Biochemist: The starting design is an 82-residue minibinder: SRVRRMRRQIREAVAQSPELARRYGRMVDQADDDTIVQIFEILRRALAARGIPFPPGELDIPAAARILANPAAFRRATIDYL

Its target is a TusA family sulfurtransferase from Pseudomonadota: MHILDLSGMMCPIPVLKTKKFLAPLISGEKVTIITTDPDSLQDLKDFCHKTGNYLESQTRSSDKIITIIVRR

Co-folded model of the target and the binder:
């Protein structure tokens, strides 16, 4: 289980950190990414589309956005 | 160092207006070295694509500030870098 907590970080940091975190992972591994910047929802969606990583889910909980990505 | 020079140039671009300083100042000061290199390259590549290429390791500071001042442009430049 991989958790990347990016609370308090604003564009473009969440997507840059996510890219770096995913790079050494094996295909099929999941990462739970926690962000608080509202823009990160669309940014992480676009990241997945651009890079081919699978966007499993995005959920808002309180002031947090929880994104689950599966390494391609 | 090369990263210190990159951070200084991004900080100079951020300093072009109070709004940029408020929005990005803390990030530029606190971002780790790898993130600074990535942001620098995002801006440099975006400017080169607009016909404003500078030697490696250098930014057109006023032009970089204009990208930063346009969140949609900065977001697009970031995605294109990925």
């Amino acid at each position: 289980m991989h958790i990347l907590d990016l609370s308090g970080m604003m564009c473009p940091i969440p997507v840059l950190k996510t890219k770096k975190f995913l790079a050494p992972l094996i295909s099929g591994e999941k990462v739970t990414i926690i962000t608080t910047d509202p823009d990160s929802l669309q940014d992480l969606k676009d990241f997945c589309h651009k890079t081919g990583n699978y966007l499993e889910s995005q959920t808002r909980s309180s002031d947090k956005i929880i994104t689950i990505i599966v390494r391609r | 160092s090369r990263v210190r020079r990159m951070r200084r140039q991004i900080r100079e671009a951020v300093a072009q207006s109070p709004e940029l300083a408020r929005r990005y100042g803390r990030m530029v000061d606190q971002a780790d070295d790898d993130t600074i290199v990535q942001i620098f390259e995002i801006l440099r590549r975006a400017l080169a694509a607009r016909g404003i290429p500078f030697p490696p390791g250098e930014l057109d500071i006023p032009a970089a500030a204009r990208i930063l001042a346009n969140p949609a442009a900065f977001r697009r430049a970031t995605i294109d870098y990925l």

How do they fit together?

Structural biologist: Binder helices 2, 3 and 5 cover target M10, P12, I13, V15 and L16. Binder D32 and D34 form salt bridges with target K17 and K20, and binder R75 with target D43 and D46. All structures and binding effects here are computed estimates awaiting experimental confirmation.

Biochemist: Binder I39 touches target P12, and binder L82 touches target V15, K19 and F47. Would I to M at position 39 with L to Y at position 82 destabilise the complex?

Structural biologist: No, stability likely stays about the same. M39 keeps target P12, while Y82 trades target F47 for L16. The start remains the parent sequence, which changes only when a variant improves on it.

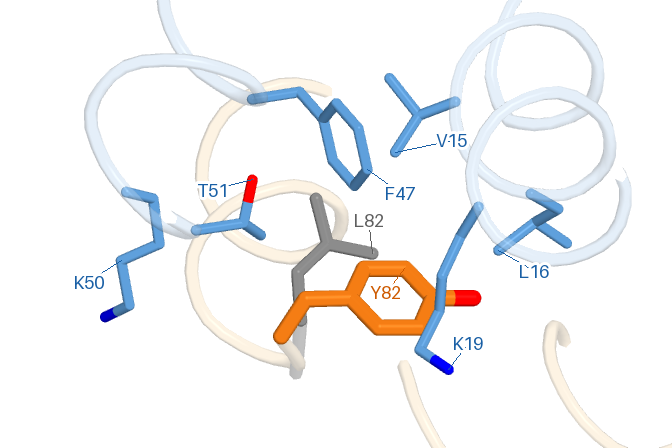
L to Y at position 82, old side chain gray and new orange, with target residues including V15, L16 and K19 in blue. Throughout, dashed lines are the polar contacts of just the one model drawn; the text goes by what most predictions agree on, which may be fewer bonds.

Biochemist: Binder D32 pairs with target K17, and I79 meets target D46 and K50. Any benefit from D to S at position 32 with I to M at position 79?

Structural biologist: No predicted benefit, no harm. S32 loses the salt bridge and M79 lies against target D43 and D46, so that bridge seems dispensable here.

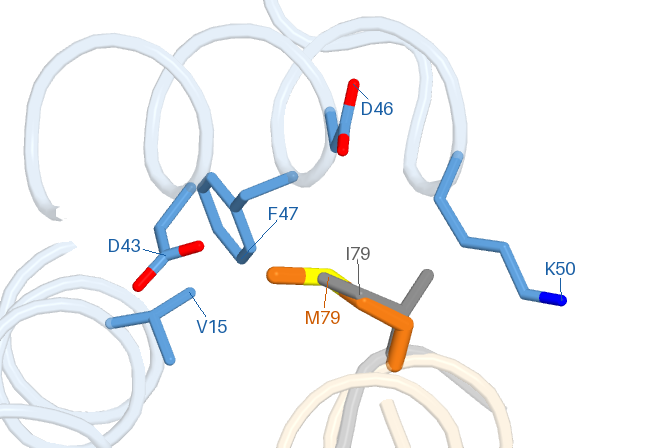
I to M at position 79, near target D43, D46 and K50.

Biochemist: Does I to R at position 79, again beside target D46 and K50, improve complementarity?

Structural biologist: No, predicted binding is essentially unchanged. R79 touches target D46, and its backbone hydrogen-bonds to target K50. Binder R75 loses its bridge to target D46, perhaps cancelling any gain.

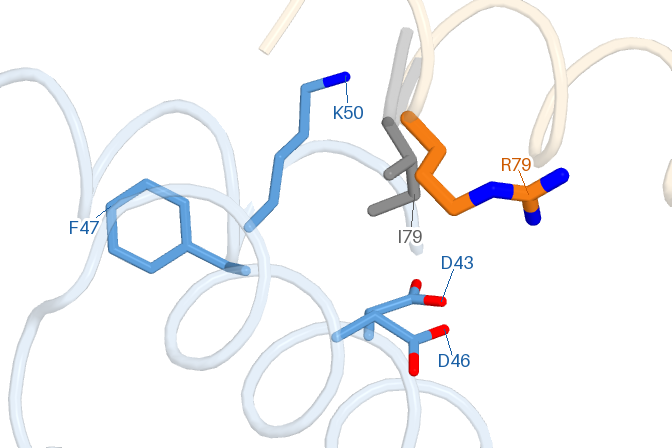
I to R at position 79, near target D46 and K50.

Biochemist: Binder Q38 rests on target L16. Would Q to W at position 38 destabilise the complex?

Structural biologist: Yes, it is likely destabilised. W38 also reaches target K19 and K20, but binder Y24, I39 and Y81 lose contacts, suggesting that the ring disturbs the wider fit.

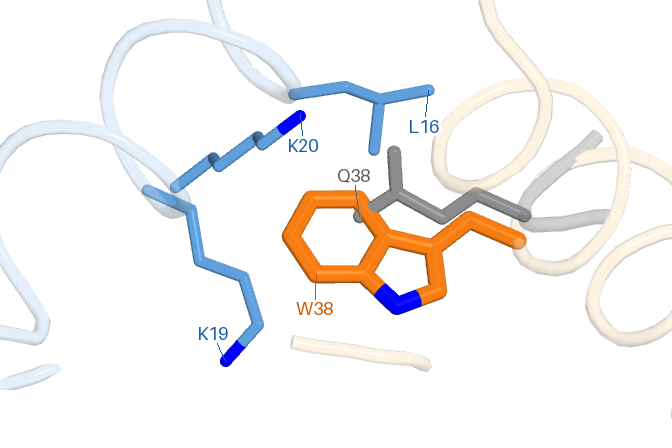
Q to W at position 38, near target L16, K19 and K20.

Biochemist: Any benefit from L to Y at position 82 alone, where leucine meets target V15, K19 and F47?

Structural biologist: None, it's a predicted liability. Y82 again trades target F47 for L16, possibly displacing binder I42 and Y81, which both lose that contact. M39 may have compensated earlier.

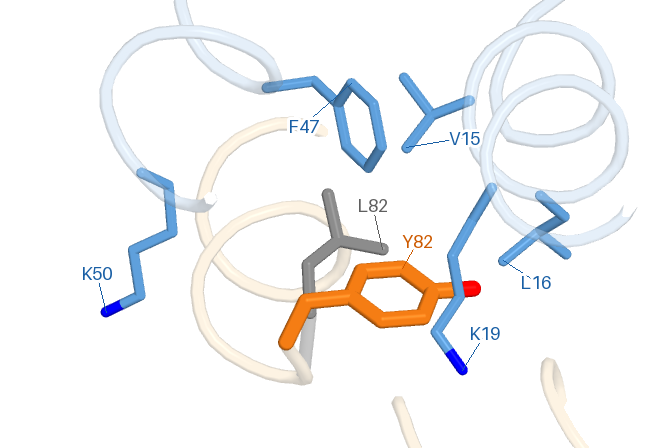
L to Y at position 82, near target V15, L16 and F47.

Biochemist: Binder D34 pairs with target K20, while binder loop residue F54 has no lasting contact. Does D to E at position 34 with F to G at position 54 improve complementarity?

Structural biologist: Yes, predicted binding improves greatly, and both mutations enter the parent sequence. E34 adds packing to its salt bridge, and binder T35 engages target I13 and K17. G54 stays off the target but may help the helices settle. Neither mutation is tested alone.

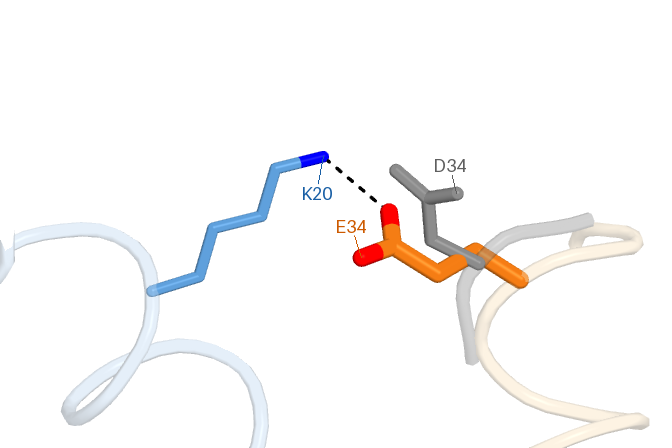
D to E at position 34, beside target K20.

Biochemist: Binder E34 holds target K20, and I39 meets target P12. Would E to D at position 34 with I to T at position 39 destabilise the complex?

Structural biologist: No, it is likely stabilised, and both are carried forward. Each keeps its partner, and binder R75 gains a bridge to target D39. Glutamate at 34 thus seems unnecessary, hinting that G54 mattered earlier.

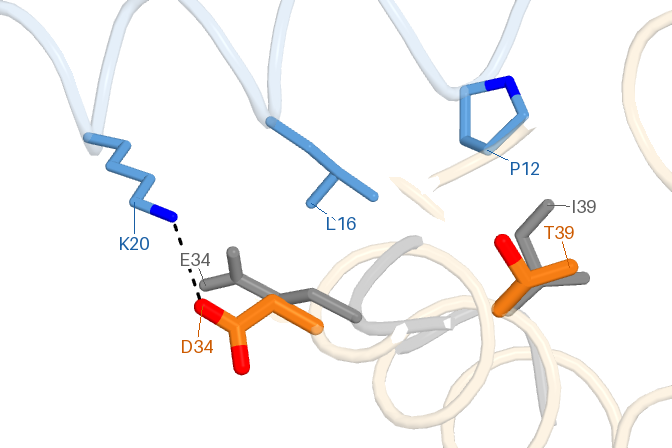
E to D at position 34 and I to T at position 39, near target K20 and P12.

Biochemist: Any benefit from D to Y at position 32, the loop partner of target K17?

Structural biologist: None, it's a large predicted liability. Y32 only grazes target K17. Serine was tolerated in an earlier pair, so bulk seems a likelier cause than lost charge.

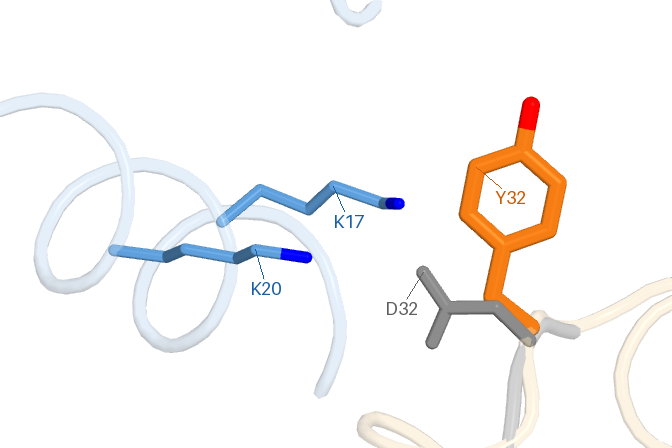
D to Y at position 32, near target K17 and K20.

Biochemist: Binder Q38 and T39 touch target L16 and P12, respectively. Does Q to F at position 38 with T to A at position 39 improve complementarity?

Structural biologist: No, predicted binding worsens sharply. F38 spans both target residues, A39 hardly reaches target P12, and binder I42 and Y81 lose target L16. Aromatic crowding is plausible, though alanine may contribute.

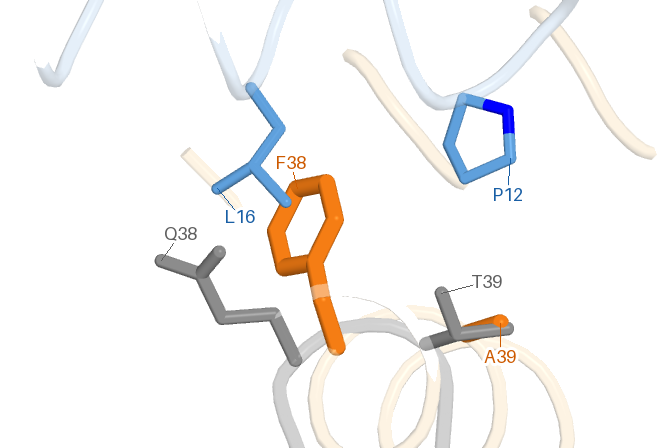
Q to F at position 38 and T to A at position 39, near target P12 and L16.

Biochemist: Binder R75 bridges target D39 and D43, and L82 now meets target V15, F47 and K50. Would R to K at position 75 with L to E at position 82 destabilise the complex?

Structural biologist: No, stability likely stays similar. K75 preserves both bridges. E82 loses steady contact, perhaps offset by binder M27 reaching target M10 and P12.

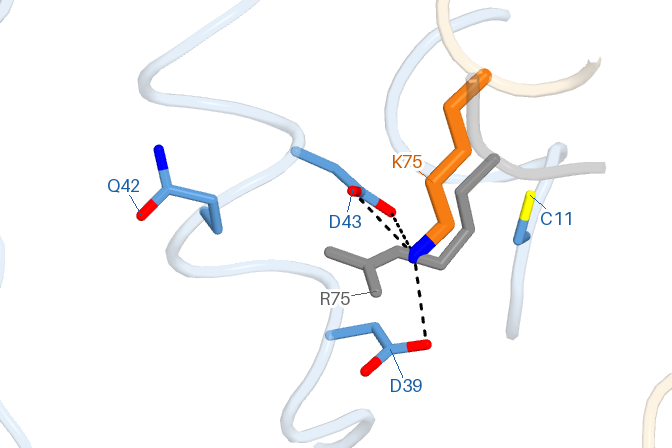
R to K at position 75, near target D39 and D43.

Biochemist: Binder T39 touches target P12, while binder loop residue I52 has no regular target partner. Any benefit from T to I at position 39 with I to A at position 52?

Structural biologist: None, the predicted penalty is large. I39 keeps target P12 and A52 stays clear, but binder R75 switches from target D39 to D46. Threonine may favor the former arrangement, or alanine may weaken the fold.

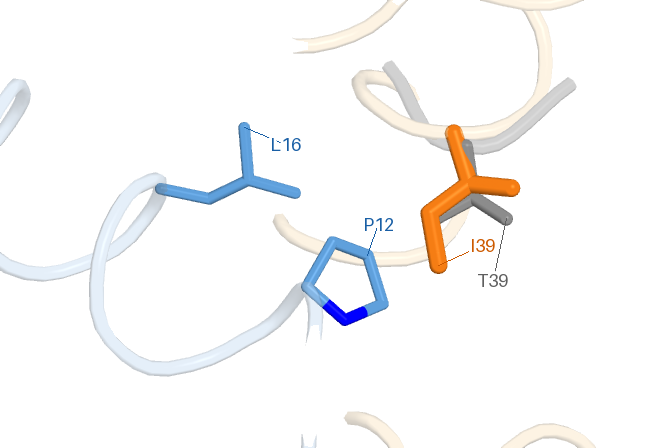
T to I at position 39, near target P12 and L16.

Biochemist: Binder D34 and Q38 meet target K20 and L16. Does D to E at position 34 with Q to M at position 38 improve complementarity?

Structural biologist: No, modelled binding is far worse. Both keep their partners, and although binder Y81 loses target L16, the contacts don't explain so large a drop.

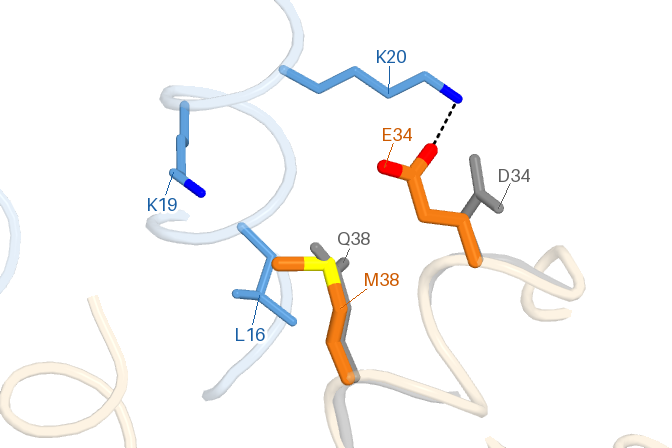
D to E at position 34 and Q to M at position 38, near target K20 and L16.

Biochemist: Binder T78, in helix 5, lies against target P12 and V15. Would T to V at position 78 destabilise the complex?

Structural biologist: No, it is likely stabilised, and V78 joins the parent sequence. It keeps both contacts, while binder L82 gains target K19 and T51. Replacing a hydroxyl with a methyl probably suits this nonpolar patch while preserving shape.

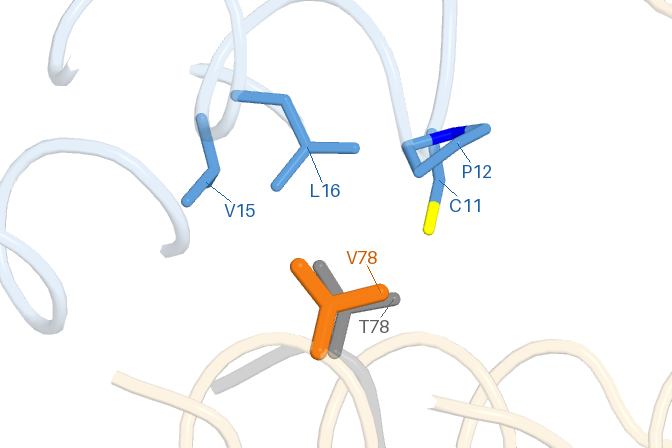
T to V at position 78, near target P12 and V15.

Biochemist: Binder F74 covers target C11 and P12, and R75 bridges target D39 and D43. Any benefit from F to V at position 74 with R to W at position 75?

Structural biologist: None, it's a major predicted liability. This variant cannot be placed reliably on the target, so its contacts are unknown. Losing the phenyl ring, the charge or both could be responsible.

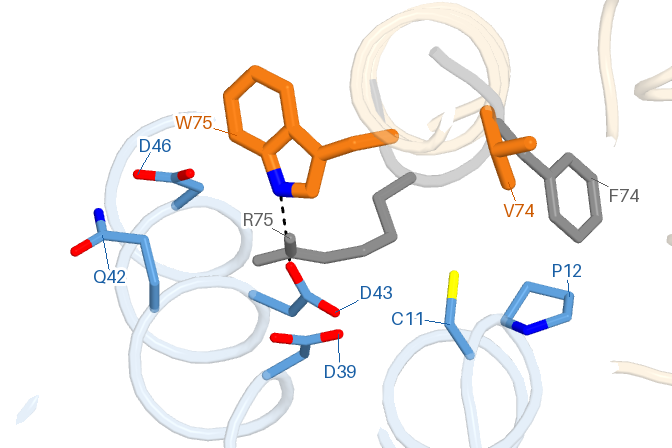
F to V at position 74 and R to W at position 75, with target C11, P12, D39 and D43.

Biochemist: Binder loop residue P56 makes no consistent target contact. Does P to G at position 56 improve complementarity?

Structural biologist: No, predicted binding is about the same. G56 also stays off the target, so extra flexibility here seems unimportant.

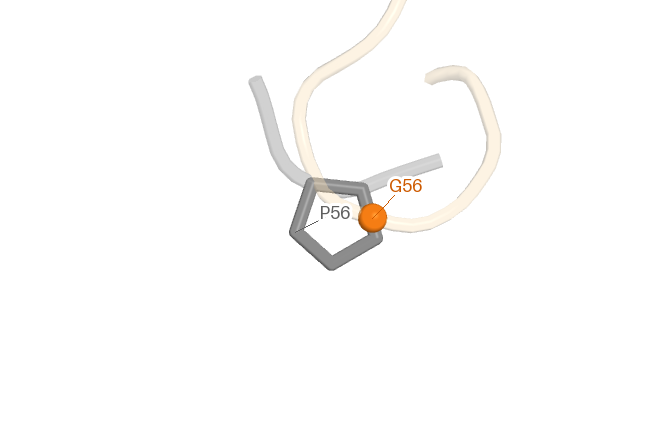
P to G at position 56, with no target residue close enough to draw.

Biochemist: Binder R23, in helix 2, touches target M10, and T39 now just brushes target P12 and L16. Would R to F at position 23 with T to F at position 39 destabilise the complex?

Structural biologist: Yes, likely severely. F23 meets target M10 and F39 meets target P12, but binder R75 loses its bridge to target D39. Either ring might shift the binder.

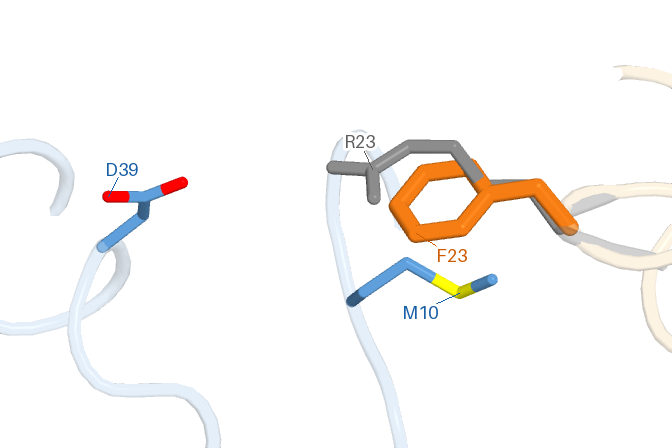
R to F at position 23, near target M10 and D39.

Biochemist: Any benefit from Q to R at position 38, against target L16?

Structural biologist: No benefit or harm is predicted. R38 keeps that contact, though binder D34 loses its bridge to target K20. A flexible side chain with a polar tip seems acceptable.

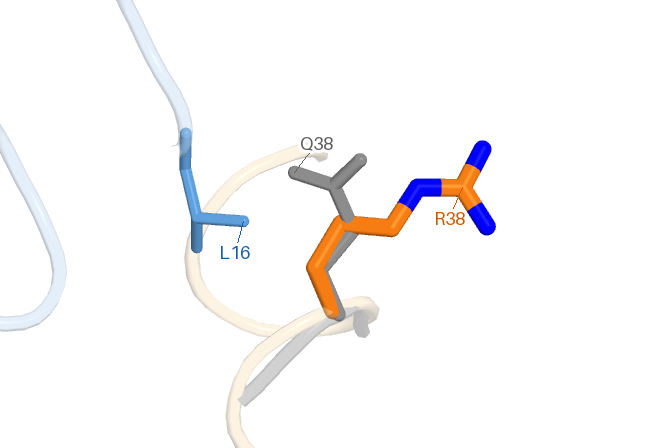
Q to R at position 38, beside target L16.

Biochemist: Binder I42 touches target L16, and V78 touches target P12 and V15. Does I to F at position 42 with V to M at position 78 improve complementarity?

Structural biologist: No, predicted binding worsens greatly. M78 adds target C11, but F42 scarcely meets target L16, and binder R23 loses target M10. One or both replacements may be too large.

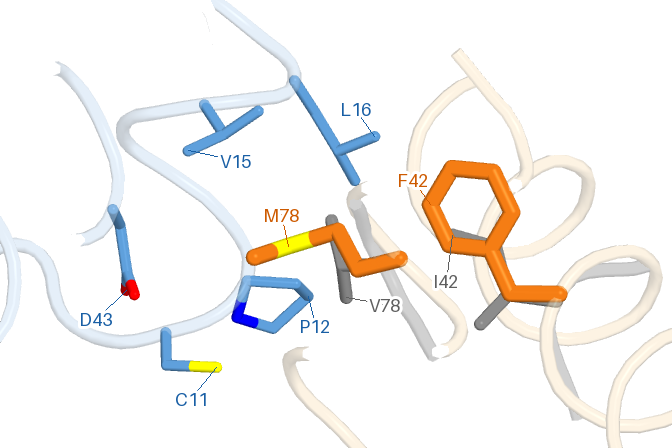
I to F at position 42 and V to M at position 78, near target P12, V15 and L16.

Biochemist: Which design comes out best, and what does this target want?

Structural biologist: The best carries T39, G54 and V78: SRVRRMRRQIREAVAQSPELARRYGRMVDQADDDTIVQTFEILRRALAARGIPGPPGELDIPAAARILANPAAFRRAVIDYL

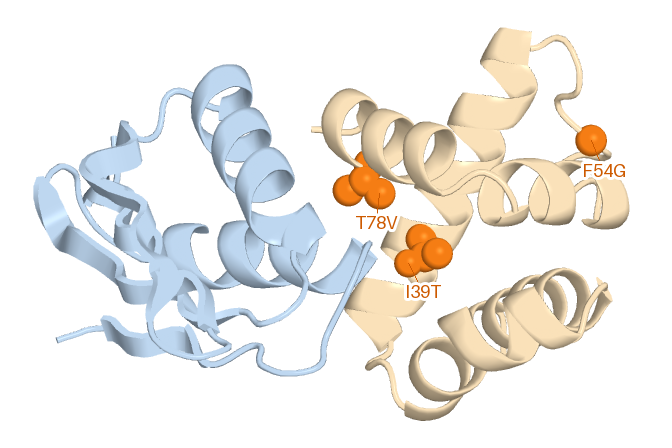
The final complex, target pale blue and binder pale orange, with side chains that differ from the start as orange spheres.

It is predicted to bind far better than the start, with a confidently modelled interface. The predictions favor nonpolar binder residues M27, I42, F74, V78, I79 and L82 over the target patch around P12, I13, V15, L16 and F47, with valine at 78 the only gain isolated. Around that patch, they favor a positive residue at binder 75 facing target D39 and D43. Binder aspartates 32 and 34 suit target K17 and K20, though individual bridges appear expendable.

They also favor glutamine or arginine at binder 38 and, on evidence from paired mutations, threonine at 39 and glycine at 54. They discourage aromatics at 32, 38 and 82, and less certainly at 23, 39, 42 and 75, where a second mutation clouds the cause.